Sequence variants of a minibinder against a Ras-associating domain-containing protein

The target is a Ras-associating domain-containing protein from Obtectomera.

Target sequence, possibly a single domain of the protein: MSLCQMIVRVWCESGAGWAPTHVPVTPHTTCRDVLDCCREPGDEPCLLLSVHSQHGVHVLRDTELPLEVASALGPDVQFVLKYVDEGEWKNMLLFIIINKIILQKL

Starting minibinder sequence: NLKENIKIIKDFAKEDPELFKDIRDEAIEMVDIAAERMGGKMSKKERLIAAIRLIAAAIKVIKKLQKALQ

All structures and changes in binding described here are computed predictions, with nothing measured experimentally.

The first mutant, E26V+M30I, is predicted to destabilize the complex relative to the starting design. Both replacements are in binder helix 2, where Glu26 lies against target Ile97 and forms a salt bridge with target Lys100, while Met30 meets the target's Leu93, Ile96 and Ile97. The mutant cannot be placed reliably on the target, so its contacts are unknown. Valine cannot keep the salt bridge, and both new side chains are beta-branched, which may fit this helix poorly, but their effects cannot be separated. The starting design remains the current lead.

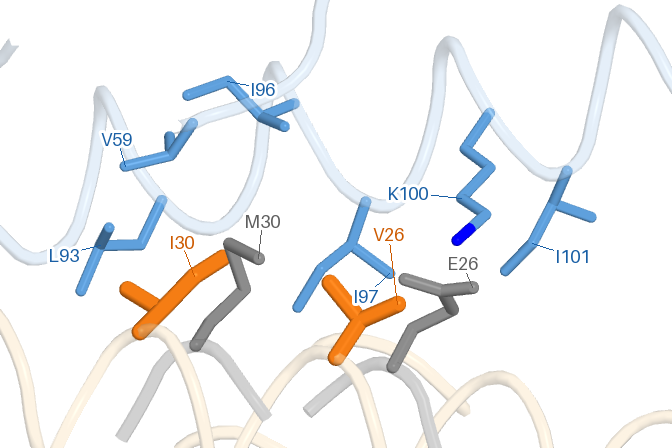
E26V+M30I, with old side chains in gray, new ones in orange and target residues, including Leu93, Ile96, Ile97 and Lys100, in blue. Dashes in these pictures mark polar contacts in a single prediction; the description keeps to bonds found in a majority of the models.

A50F+L65I, in binder helix 3, gives a large predicted gain. Ala50 has no consistent partner, whereas Phe50 reaches Trp89, Lys90 and Leu93 on the target helix. Ile65 touches target Ile102, just as Leu65 does. The aromatic ring covering additional nonpolar surface is the likelier explanation, although neither replacement is tested alone. Both are carried forward in the current lead.

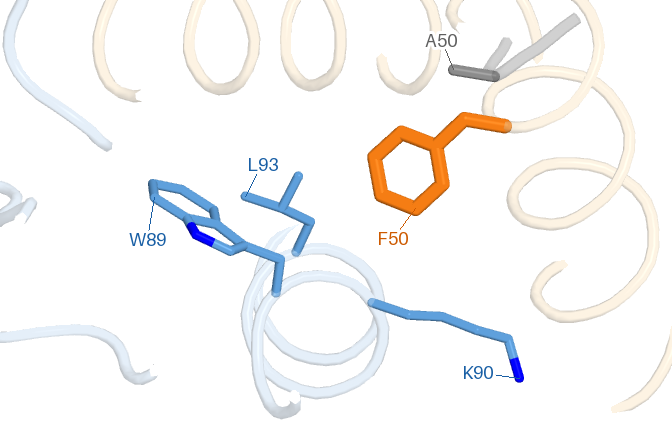
A50F beside target Trp89, Lys90 and Leu93.

With A57E, predicted binding is essentially unchanged. The glutamate, in helix 3, keeps alanine's contact with target Leu94 and adds a salt bridge to target Lys90. Nearby, binder Arg53 comes against Lys90, and binder Phe50 loses touch with target Trp89. These shifts may cancel, or an exposed salt bridge may simply be worth little in competition with water. The current lead keeps Ala57.

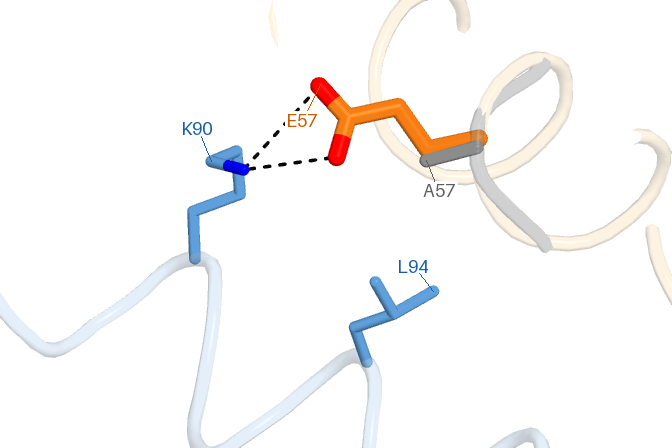
A57E with target Lys90 and Leu94.

M30W is predicted to destabilize the complex severely. In the current lead, Met30 sits among the target's Val59, Leu93, Ile96 and Ile97, and with tryptophan there no dependable bound arrangement emerges. A flexible methionine can presumably adapt to this hydrophobic pocket, while a rigid indole is too big for it. The replacement is dropped.

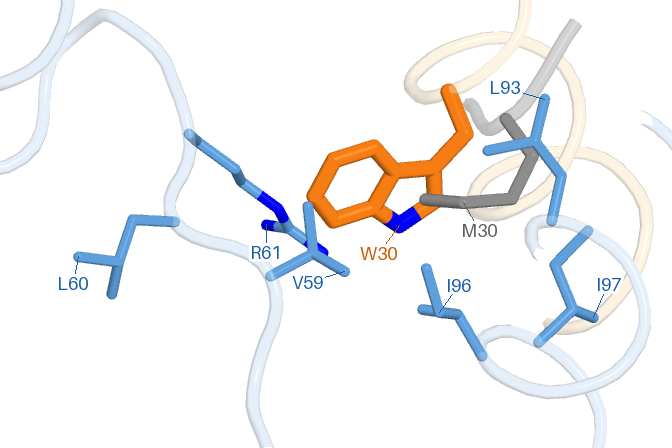
M30W among target Val59, Leu93, Ile96 and Ile97.

L54Y brings a large predicted loss and is not kept. Leu54, in helix 3, rests against target Leu93, Leu94 and Ile97, and the mutant's placement is too uncertain to show what tyrosine does instead. A longer, flat side chain probably crowds this aliphatic patch, which also offers its hydroxyl little chance of a hydrogen bond.

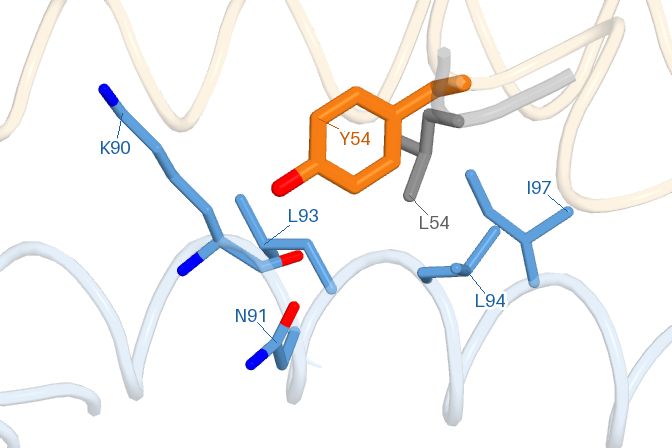
L54Y near target Lys90, Leu93, Leu94 and Ile97.

For D22I+V61F, predicted binding is reduced. Asp22 in helix 2 forms a salt bridge with target Lys105, which isoleucine trades for a glancing contact with target Ile101. In helix 3, Phe61 meets the same target Ile98 as Val61, so its extra bulk finds no new partner. The missing charge pair is a plausible cause, but the ring could contribute too. Neither replacement is retained.

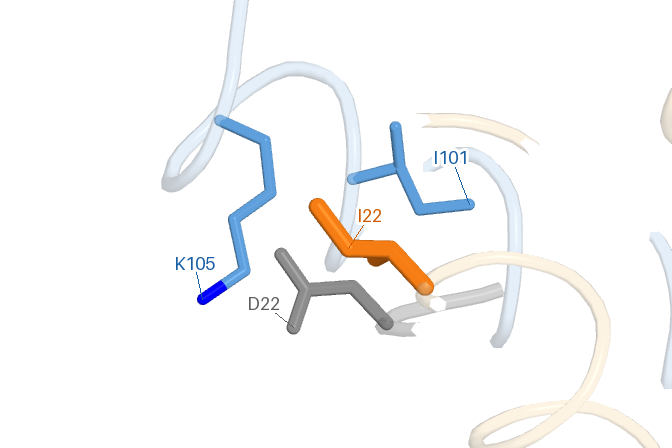
D22I with target Ile101 and Lys105.

R53E+Q66K, both in helix 3, is predicted to stabilize the complex. Arg53 puts a positive charge near target Lys90, while Glu53 lies against that lysine and forms a salt bridge. Lys66 makes fuller contact with target Leu106 than Gln66 does. Elsewhere, binder Asp32 pairs with target Arg61, and binder Leu54 reaches Lys90. Since a bridge to Lys90 from position 57 brings no net benefit, relief of repulsion may matter more than the bridge itself, though the share due to Lys66 is unknown. This mutant becomes the current lead.

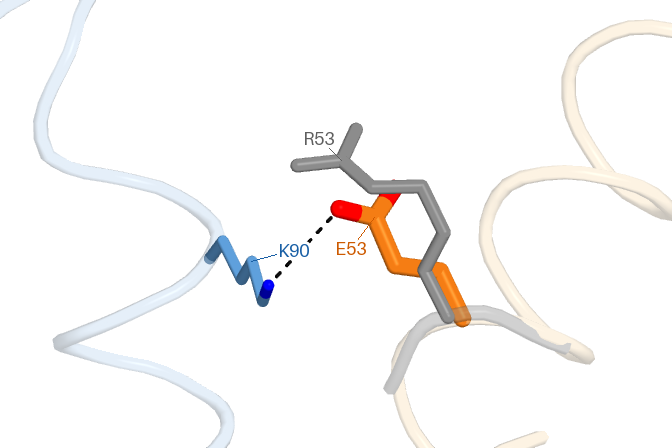
R53E next to target Lys90.

R37K, in helix 2, yields a predicted gain. Both side chains form a salt bridge with target Asp62, hydrogen bond to the backbone of target Cys46 and touch target Trp89. Lysine gives up a hydrogen bond to the backbone of target Leu60, but it adds contact with target Leu47 and avoids arginine's close approach to target Arg32. The slimmer cation seems to keep the useful attraction with less repulsion. Lys37 joins the current lead.

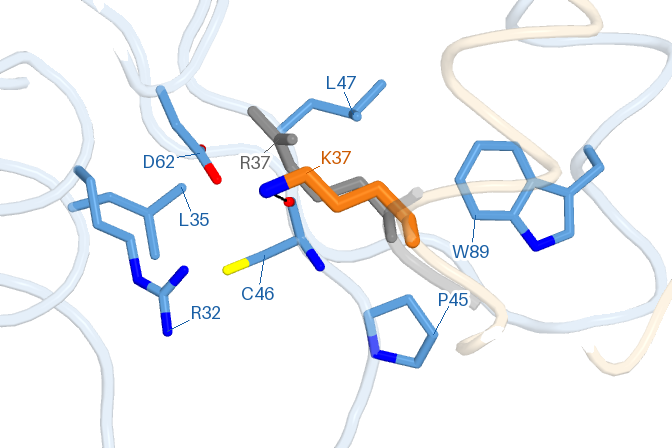
R37K with target Arg32, Cys46, Leu47, Asp62 and Trp89.

I33V leaves predicted binding about where it is. Valine contacts target Val59 and Arg61 from helix 2 just as isoleucine does, although binder Phe50 slips away from target Trp89. The site apparently tolerates a slightly smaller hydrophobic residue. The current lead retains Ile33.

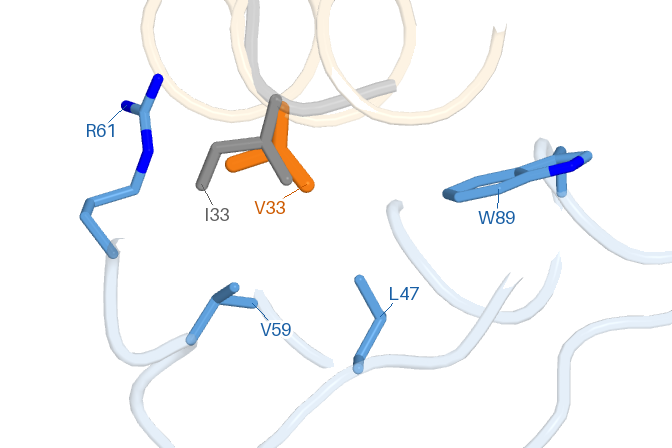
I33V near target Leu47, Val59, Arg61 and Trp89.

D32E produces no appreciable predicted gain or loss. The longer acid in helix 2 loses aspartate's salt bridge to target Arg61, and binder Glu36 loses its own bridge as well, while binder Glu29 moves against that arginine. With several acids around Arg61, no particular pairing appears essential. Asp32 stays.

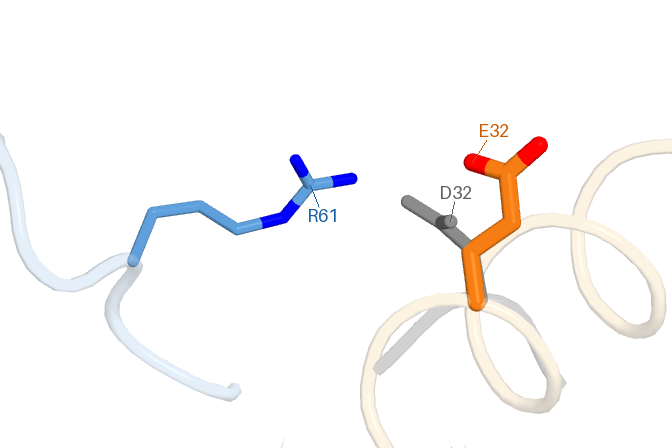
D32E and target Arg61.

E29D is predicted to be neutral. Both the glutamate and the shorter aspartate only graze target Arg61 from helix 2, and the charge is conserved. Binder Leu19 loses contact with target Leu106 at no evident cost. The current lead is left as it is.

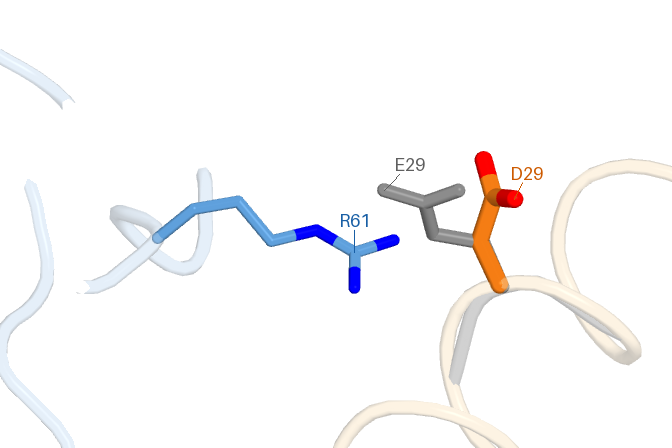
E29D alongside target Arg61.

M30I+I33D sharply reduces predicted binding and is discarded. Met30 occupies the hydrophobic pocket, and Ile33 lies next to it against target Val59 and Arg61. No trustworthy model of the mutant complex is available. Aspartate might seem a good partner for Arg61, but it would also put a charge against nonpolar Val59, where isoleucine and valine are both accepted. M30I appears in the first mutant too, so either replacement or both could be responsible.

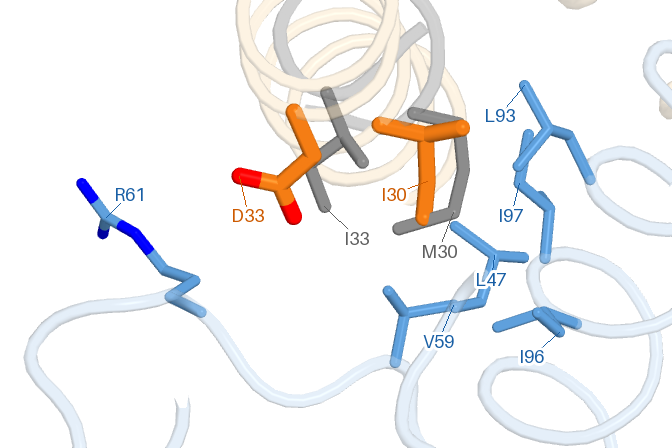
M30I+I33D with target Val59, Arg61, Leu93, Ile96 and Ile97.

A57F+A58Y is predicted to destabilize the complex greatly. In helix 3, Ala57 touches target Leu94, and Ala58 just brushes target Leu94, Ile97 and Ile98. The mutant's binding geometry is uncertain, but adjacent aromatic rings in so little space could hold the binder off the target helix. Position 57 accepts glutamate, which suggests that 58 may be the tighter spot without establishing it. Both alanines stay.

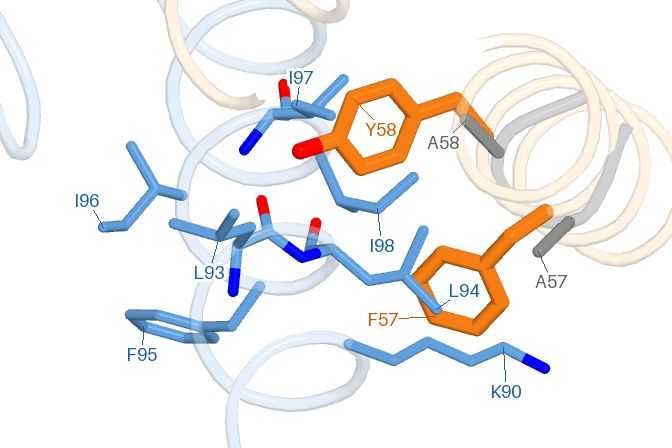
A57F+A58Y superimposed on the current lead's bound position, with target residues including Leu94, Ile97 and Ile98.

With M30L, predicted binding is improved. Leucine contacts the same target residues as methionine, namely Val59, Leu93, Ile96 and Ile97, while binder Leu54 loses its contact with target Lys90. The contacts alone therefore do not explain the result. Leucine may fill the pocket with less flexibility to lose on binding, while avoiding tryptophan's bulk and isoleucine's branching near the backbone. Leu30 is taken into the current lead.

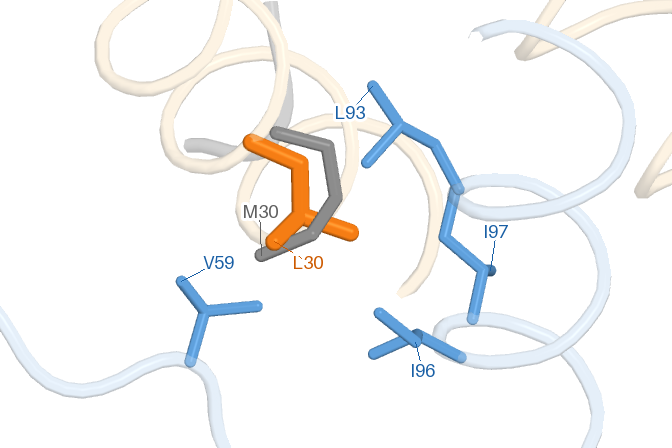
M30L surrounded by target Val59, Leu93, Ile96 and Ile97.

A68E makes little difference to predicted binding. Neither alanine nor glutamate has a steady target partner at this position near the end of helix 3, as expected for a site outside the interface. The replacement is not carried forward.

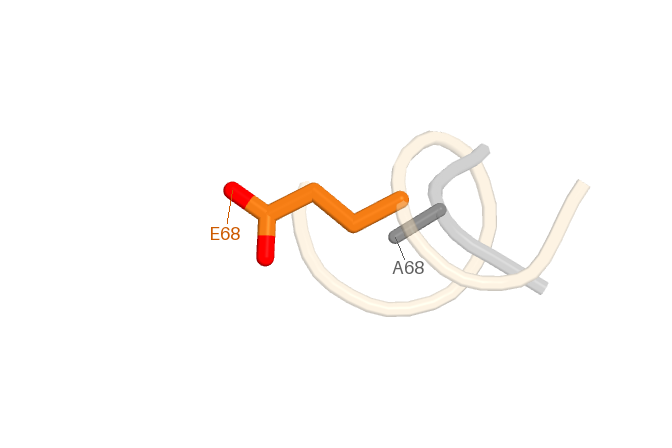
A68E, with no target residue near enough to show.

K37R+K66L results in a predicted loss. Arg37 keeps the links to target Cys46, Asp62 and Trp89, but it leaves target Leu47 and again approaches the positive charge of target Arg32. Leu66 contacts target Ile102 and Lys105 instead of Leu106, and binder Asp22 loses its salt bridge to Lys105. The result agrees with the earlier preference for lysine at 37, although the disturbance around Lys105 may add to it. The current lead keeps both lysines.

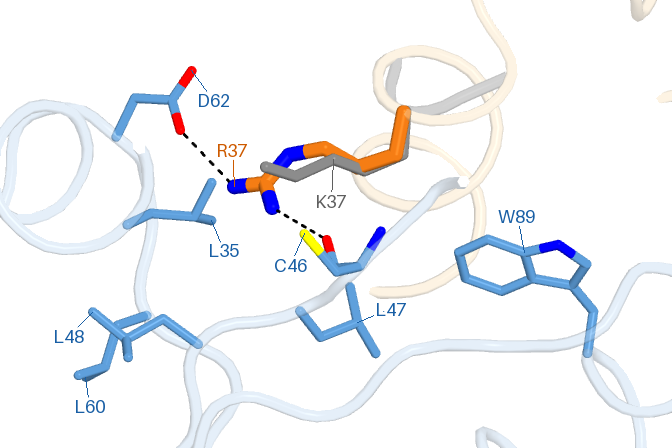
K37R with target Cys46, Leu47, Asp62 and Trp89.

E36H+F50I is predicted to destabilize the complex. His36 in helix 2 only skims target Asp62, whereas Glu36 forms a salt bridge with target Arg61. Ile50 still meets target Trp89 and Lys90 but lacks phenylalanine's reach to Leu93. Binder Met38 and Met42 pick up target Val84 and Trp89, respectively, while binder Lys37 loses Trp89 and binder Ile62 loses target Ile98. Poorer coverage at position 50 is a reasonable explanation, but it cannot be separated from the lost charge pair. The mutant is set aside.

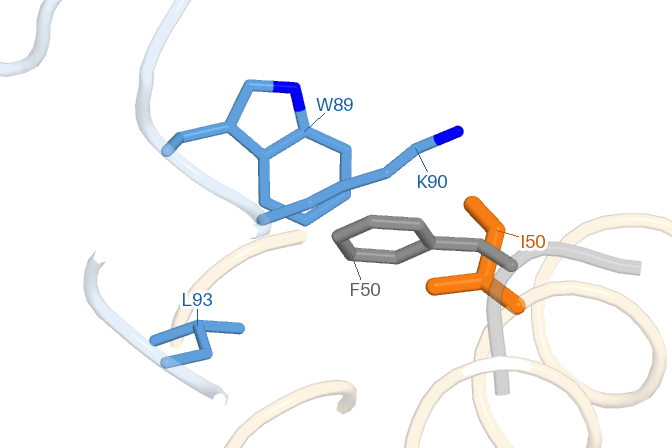
F50I beside target Trp89, Lys90 and Leu93.

A34M leaves predicted binding effectively unchanged. Ala34 in helix 2 already touches target Trp89, and methionine extends to target Leu93 as well. The extra contact may add little because binder Leu30, Phe50 and Leu54 already surround that leucine. Ala34 is retained.

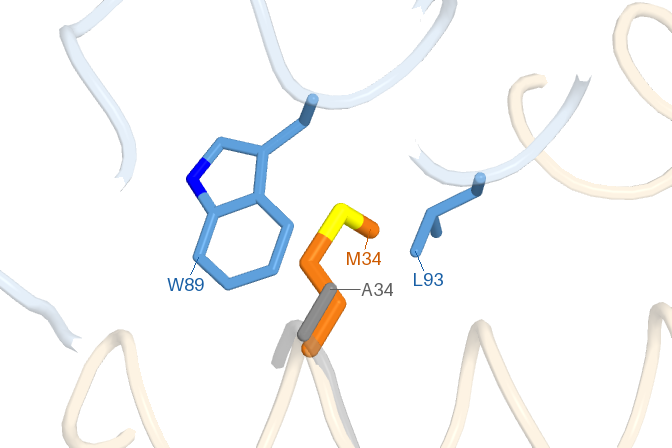
A34M with target Trp89 and Leu93.

The best design of the series carries M30L+R37K+A50F+R53E+L65I+Q66K. Its predicted binding is far better than that of the starting design, and its interface is modelled with confidence.

Final sequence: NLKENIKIIKDFAKEDPELFKDIRDEAIELVDIAAEKMGGKMSKKERLIFAIELIAAAIKVIKKIKKALQ

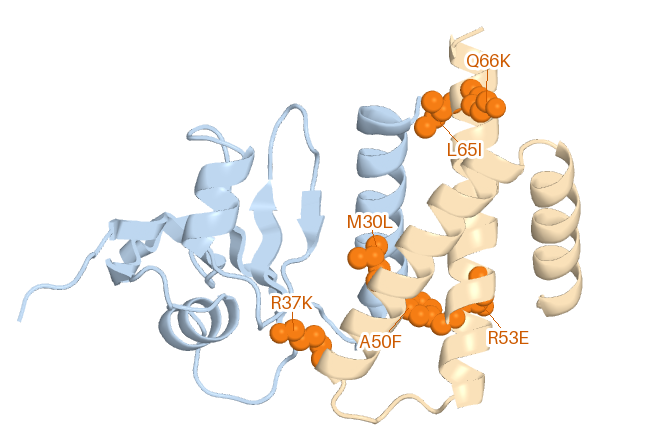
The whole final complex, with the target in pale blue, the binder in pale orange and side chains that differ from the start as orange spheres.

The predictions favor a binder that covers the hydrophobic face of the target helix, from Trp89 to Ile102, with closely fitting nonpolar side chains. On the binder, that means leucine at 30 and 54, isoleucine or valine at 33 against target Val59, and probably phenylalanine at 50, whose evidence comes only from paired replacements. Binder Ile23, Ala34, Met38, Ala57, Val61, Ile62 and Ile65 complete this surface.

Around that core, the predictions favor complementary charges. The clearest case is lysine over arginine at binder position 37, facing target Asp62 and the Cys46 backbone. Binder Asp22 and Glu26 pair with target Lys105 and Lys100, respectively, and binder Glu29 and Glu36 pair with target Arg61. Binder Glu53 and Lys66 are favored together, although the bridge from Glu53 to target Lys90 is not a steady feature of the final model. An added salt bridge or contact does not by itself ensure a predicted gain.

The main things to avoid are large aromatic residues where the fit already looks close, at binder positions 30 and 54 and at the 57 and 58 pair. With less certainty, because these changes come in combinations, the predictions also disfavor isoleucine at 30, aspartate at 33 and removal of the acids at 22, 26 and 36.